Interviewer: The target is cellular retinoic acid-binding protein 1: MPNFAGTWKMRSSENFDELLKALGVNAMLRKVAVAAASKPHVEIRQDGDQFYIKTSTTVRTTEINFKVGEGFEEETVDGRKCRSLPTWENENKIHCTQTLLEGDGPKTYWTRELANDELILTFGADDVVCTRIYVRE

The starting minibinder is: MSDLSDEEAEEIASFLKEVVEQLEPRFSEGDYRELLKKLDGAKDPFDKFRIINRFIKEHLGDD

In silico complex, binder last:
């Protein structure tokens, strides 16, 4: 049984700039966004398929509540409103597809996976993947 | 005593202000005034980021 619950700090991030570029974010804004998202703190509570995830950065705090298998509303990485549908890809990995509520843009998704006592978060935009690895506090 | 997140948020806001100032020559005078007006209504630094990002896409045509 996966245990995502706990508090997590980011240890590494790869391709965040490239992800923002795929989302159409201007180069000067990407530099600011990379700096602003460099120290996220994550709190996860889990009860079976029910999740609460609080993410805190310098520029905002977000909270999402979802049950795996049921859609919910959130924002893409670049702040556009979407409907997200999380599903279990395997026993340790949630895959979440996202559909923009308004407008057009790249296809986006995220995954959250437990592996080797690490939380591995990926963000996808079309064929670009950003990987962020978190460790328990 | 000051909150460390408040200090970091001020630094990000300053960087965003620099982005807006460096982009000023890329906008018409009317568009730039509109951008500044929308930024006055922003709730937090991420809201400013969102406003600037959308404005660039709509007015500068990055293709």

Designer: All structures and binding changes here are computational predictions, not experimental observations.

Interviewer: What happens with binder substitutions F15M, in helix 1, and D63N, at the tail?

Designer: Predicted binding is stronger, so this becomes the parent sequence, the base for further substitutions until something outperforms it. Flexible Met15 keeps the old ring's contact with target Val32 and adds Ala35. Asn63 gains a backbone hydrogen bond to target Asn26, while binder Ile56 leaves target Leu29. Either substitution could be responsible.

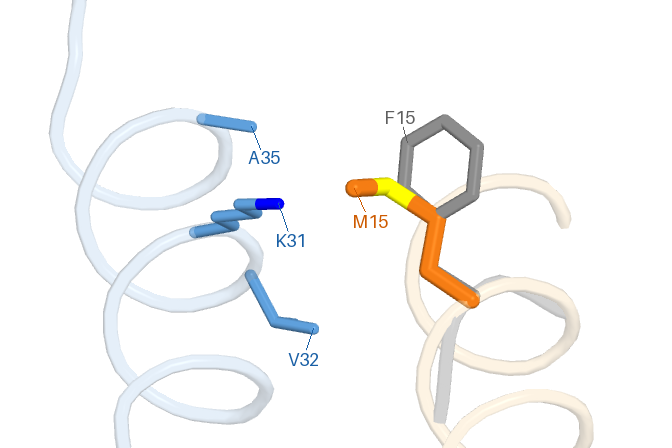
F15M, old side chain gray and new orange, with target Lys31, Val32 and Ala35 in blue. Here and below, any dashes link polar atoms that lie close in one sampled model; the text goes by what most predictions agree on, which may be fewer bonds.

Interviewer: And S5D in helix 1, with F49I in helix 3?

Designer: A predicted gain, and both carry forward. Ile49 trades target Val25 for Val32, keeping Leu29 and Ala33, while Asp5 only grazes target Thr58. Binder Phe46 now reaches target Ala36 and Ala37, so the smaller isoleucine may let the helices settle differently.

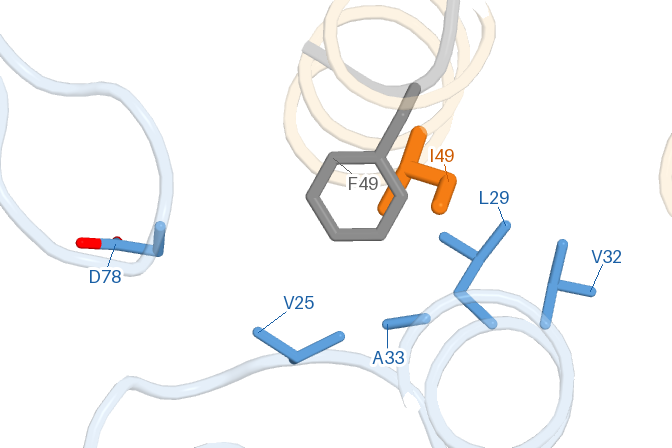
F49I with target Val25, Leu29, Val32 and Ala33.

Interviewer: What about I52Q and N53D, along helix 3?

Designer: The calculation strongly disfavors them and finds no reliable binding arrangement. In the parent sequence, both positions touch target Leu29, and Asn53 hydrogen-bonds to the target backbone at Gly24 and Asn26. Polar glutamine and charged aspartate probably suit that greasy leucine poorly.

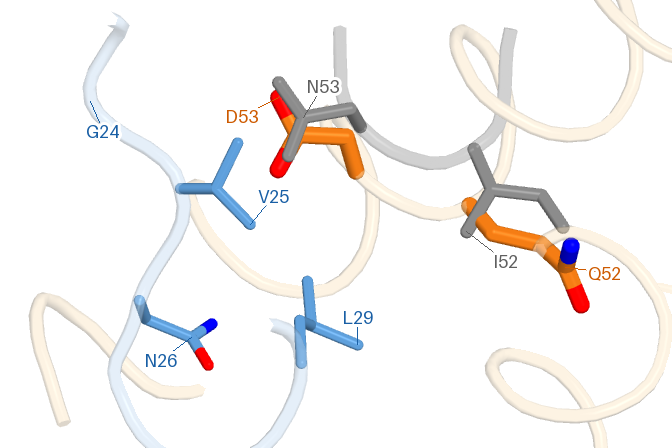
I52Q and N53D with target Gly24, Asn26 and Leu29.

Interviewer: F46W and R50E, in the same helix?

Designer: Predicted binding is far weaker, and the binder's placement is uncertain. Phe46 lay against target Ala36, Ala37, Val59 and Arg60, and Arg50 against target Gly79. Glutamate might be repelled by the target's neighboring Asp78.

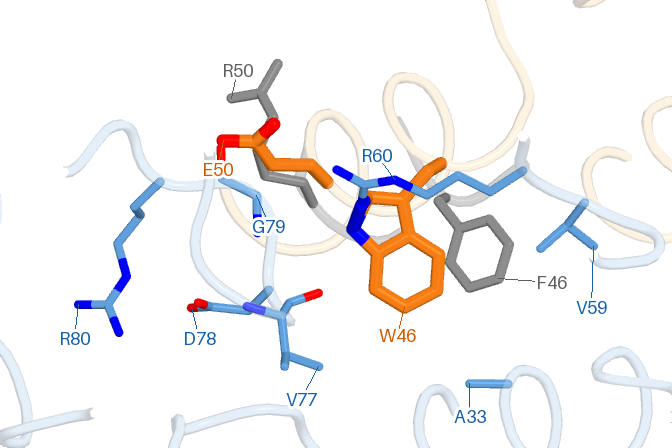
F46W and R50E with target Arg60, Asp78 and Gly79.

Interviewer: Suppose L16M, in helix 1, accompanies the reversal I49F?

Designer: The prediction is essentially unchanged, so the parent sequence stays. Position 16 shifts from target Val32 to Leu29, while Phe49 exchanges target Val32 and Ala33 for Val25 and Asp78. This patch seems to accept different hydrophobic arrangements.

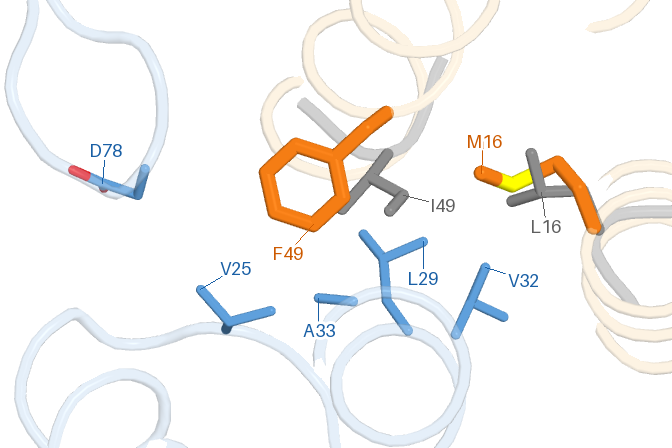
L16M and I49F with target Val25, Leu29 and Val32.

Interviewer: How do L23R in helix 1 and R50F fare?

Designer: They score far below the parent sequence, without a dependable modelled complex. Leu23 covered target Met28, a nonpolar partner that arginine probably suits less well. A rigid ring might also crowd target Gly79.

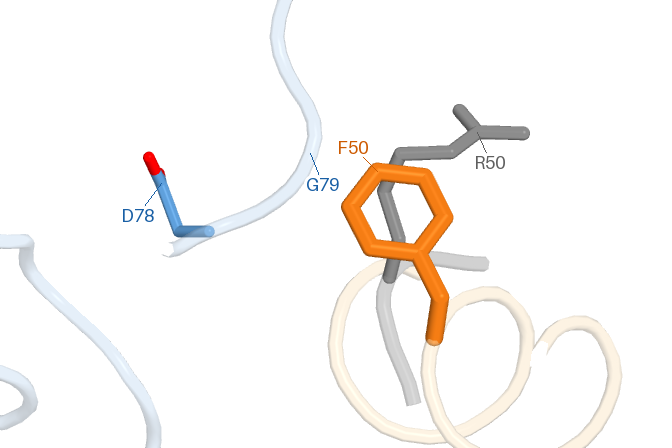
R50F overlaid on the parent's pose, with target Asp78 and Gly79.

Interviewer: And P45E with I56V, at opposite ends of helix 3?

Designer: A predicted loss. Glu45 keeps proline's contact with target Val59, but the shorter Val56 no longer reaches target Asn26. Binder Glu8 also loses its hydrogen bond to target Thr58, which may contribute.

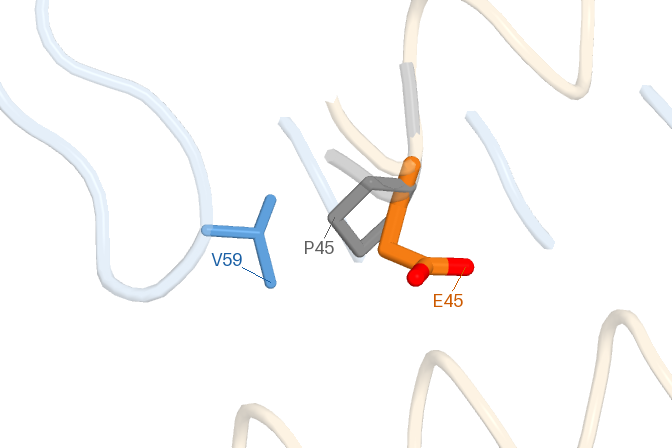
P45E with target Val59.

Interviewer: What do I49L and N53A do?

Designer: They underperform badly in silico, leaving no trustworthy pose. Alanine cannot make Asn53's side-chain hydrogen bonds to the target backbone, a plausible cause, though leucine also changes the shape facing target Leu29, Val32 and Ala33.

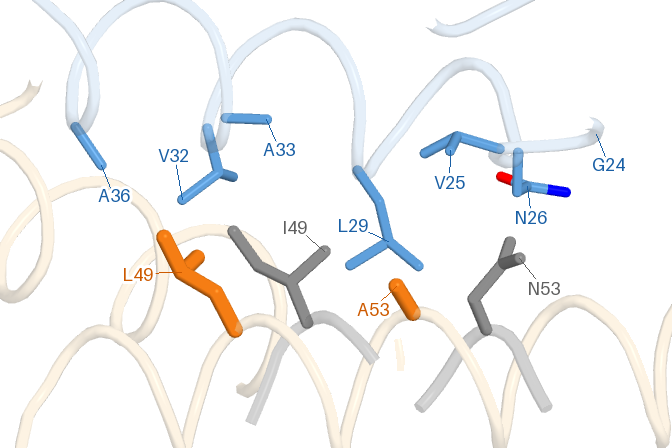
I49L and N53A overlaid on the parent's pose, with target Gly24, Asn26, Leu29 and Val32.

Interviewer: What about Q22V, in helix 1, with F46W?

Designer: Predicted binding is weaker. Val22 meets target Met28 more fully than glutamine did. Trp46 gains target Ala33 but gives up Ala37 and Val59, and binder Asp44 leaves target Arg60. The losses may outweigh the new packing.

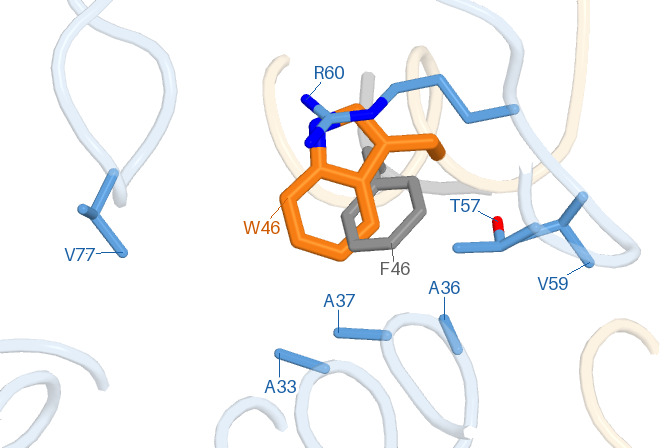
F46W with target Ala33, Ala37, Val59 and Arg60.

Interviewer: And N53L, K57Y and N63Q, toward the binder's tail?

Designer: A large predicted loss, with the binding geometry unresolved. Leucine removes Asn53's hydrogen-bonding amide, which may be the main cost. However, Lys57 rested on target Gly24 and Asn63 brushed target Asn26, so those substitutions could matter too.

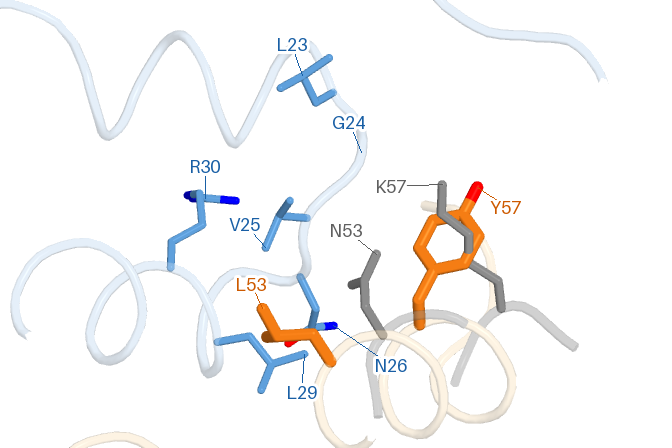
N53L and K57Y overlaid on the parent's pose, with target Gly24, Asn26 and Leu29.

Interviewer: E8W in helix 1, with D44Q in the loop before helix 3?

Designer: That pair is heavily disfavored by the calculation. Glu8's salt bridge to target Lys39 and hydrogen bond to Thr58 give way to tryptophan contacts with target Ala35. Position 44 moves from target Arg60 to the Thr61 backbone. Binder Phe46 also loses target Ala36, Ala37 and Val59, suggesting the disruption spreads.

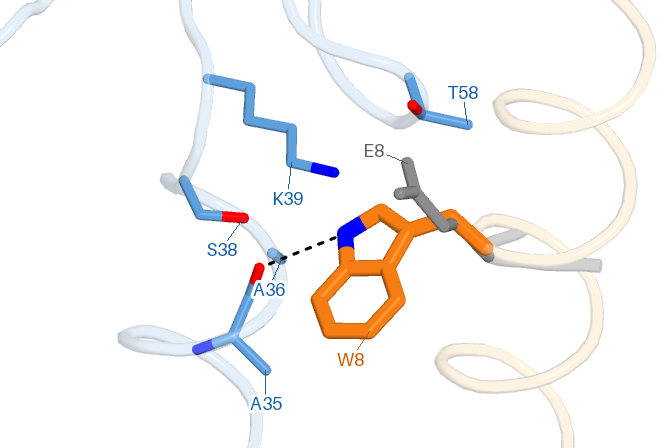
E8W with target Ala35, Lys39 and Thr58.

Interviewer: How about L16D, F46W and I49L?

Designer: Predicted binding is much weaker. Leu49 retains isoleucine's partners, and Trp46 again trades target Ala37 and Val59 for Ala33. Asp16 scarcely reaches target Val32, which leucine covered, and a charge beside that nonpolar surface is probably costly.

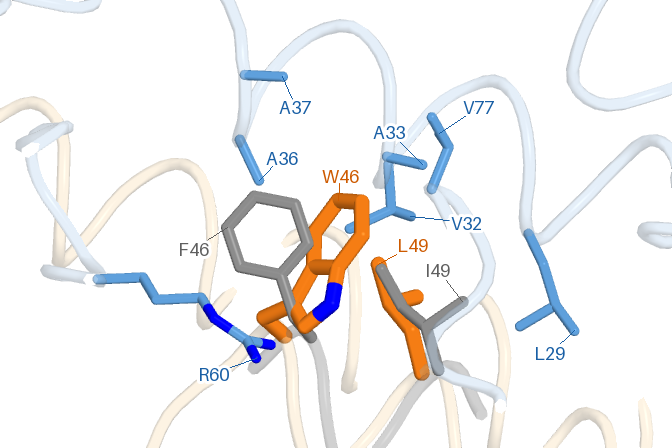
F46W and I49L with target Leu29, Val32, Ala33 and Arg60.

Interviewer: And D5S, E8L and F46W?

Designer: They score far below the parent sequence, and no convincing complex emerges. Asp5 had little contact to lose, but leucine cannot reproduce Glu8's polar bonds to target Lys39 and Thr58. Tryptophan's share is unclear.

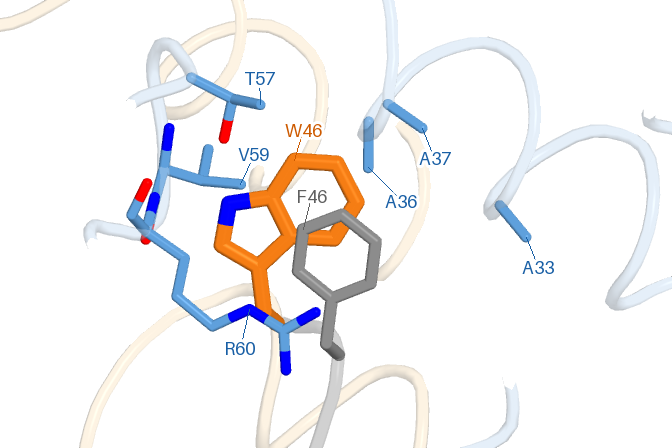
F46W overlaid on the parent's pose, with target Ala36, Ala37, Val59 and Arg60.

Interviewer: What comes of E8Y, Q22M and D44N?

Designer: They underperform in silico. Tyr8 hydrogen-bonds to target Ser38 and the Ala35 backbone, Met22 settles onto target Met28, and Asn44 stays against target Arg60. These contacts apparently fail to make up for Glu8's bonds to target Lys39 and Thr58.

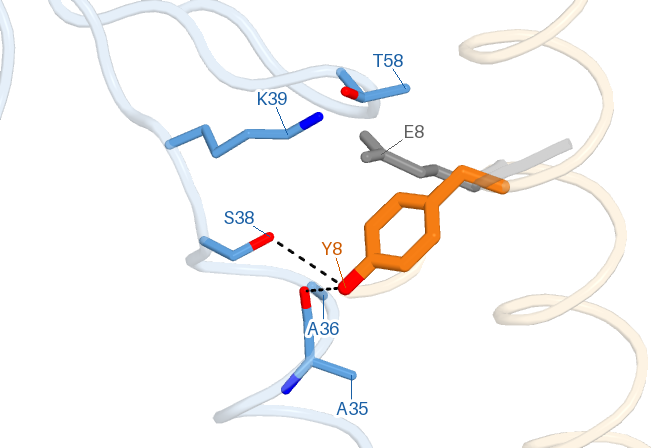
E8Y with target Ala35, Ser38, Lys39 and Thr58.

Interviewer: L16F with K57A?

Designer: The calculation disfavors them. Phe16 touches target Val32 as leucine did, but Ala57 loses target Gly24, and binder Phe46 loses target Val59. Either added bulk at 16 or lost reach at 57 could explain it.

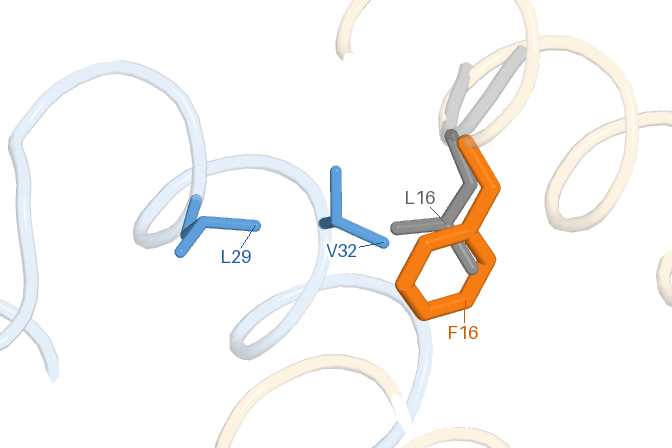
L16F with target Leu29 and Val32.

Interviewer: What about A9Y, in helix 1, with F46W and R50I?

Designer: Predicted binding is stronger, and all three enter the parent sequence. Tyr9 lies against target Thr58 and Val59, which alanine hardly reached. Trp46 adds target Phe16 and Ala33 while releasing Val59, and Ile50 contacts target Asp78 as well as Gly79. Binder Lys57 gains a hydrogen bond to target Leu23's backbone, while Asn53 loses its bond to target Gly24. Tyrosine may cover the valine that tryptophan vacates, but no substitution is isolated.

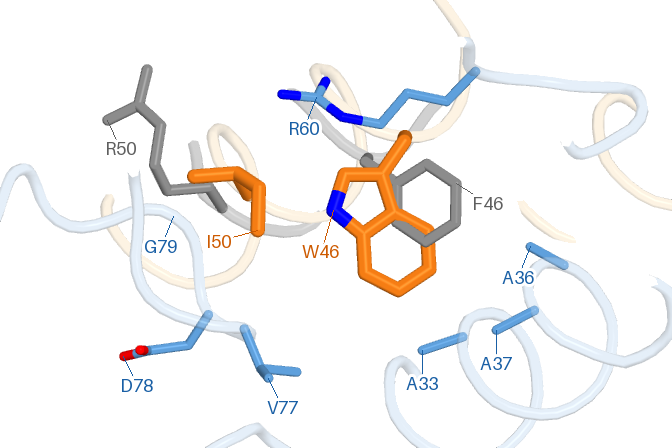
F46W and R50I with target Ala33, Ala37, Asp78 and Gly79.

Interviewer: And E8D with D44T?

Designer: A predicted loss. The shorter Asp8 forms a salt bridge with target Lys39, which Glu8 now lacks, but drops the hydrogen bond to Thr58. Thr44 leaves target Arg60, binder Trp46 loses target Phe16 and Ala37, and binder Asn53 loses its bond to target Asn26. Keeping the charge at position 8 seems insufficient here.

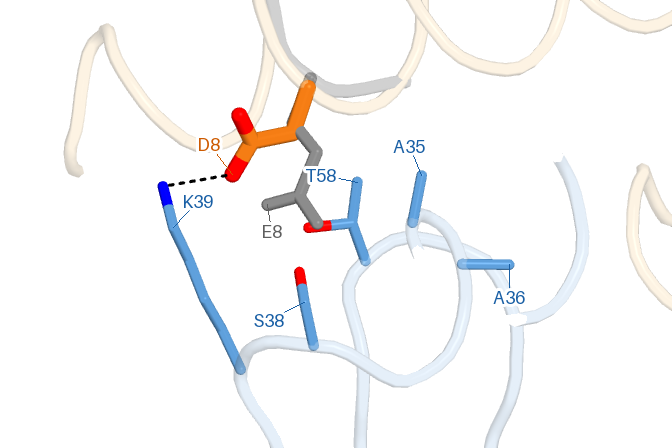
E8D with target Lys39 and Thr58.

Interviewer: Which design comes out best?

Designer: The one carrying S5D, A9Y, F15M, F46W, F49I, R50I and D63N, with predicted binding far stronger than at the start: MSDLDDEEYEEIASMLKEVVEQLEPRFSEGDYRELLKKLDGAKDPWDKIIIINRFIKEHLGDN

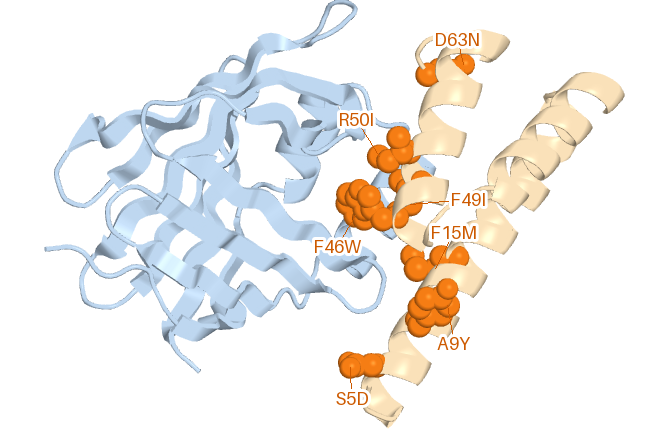
The final complex, target pale blue and binder pale orange, with side chains that differ from the start as orange spheres.

Interviewer: What does this target want from a binder?

Designer: The predictions favor nonpolar coverage of the target helix running from Met28 to Ala37. Binder Ile12, Met15, Leu16, Val19 and Leu23 supply it from helix 1, and Trp46, Ile49 and Ile52 from helix 3. An aromatic ring suits position 46, though tryptophan is favored only alongside Tyr9 and Ile50.

Around that core, they favor binder Glu8 hydrogen-bonding to target Thr58, binder Asn53 and Lys57 bonding to the target backbone, and binder Asp44 and Ile56 reaching target Arg60 and Asn26, respectively. They disfavor designs that put charge at binder positions 16 or 23, place glutamate or phenylalanine at 50, shorten 56 or 57, or replace Glu8 or Asn53. Because substitutions always come in groups here, each single-position preference remains an inference.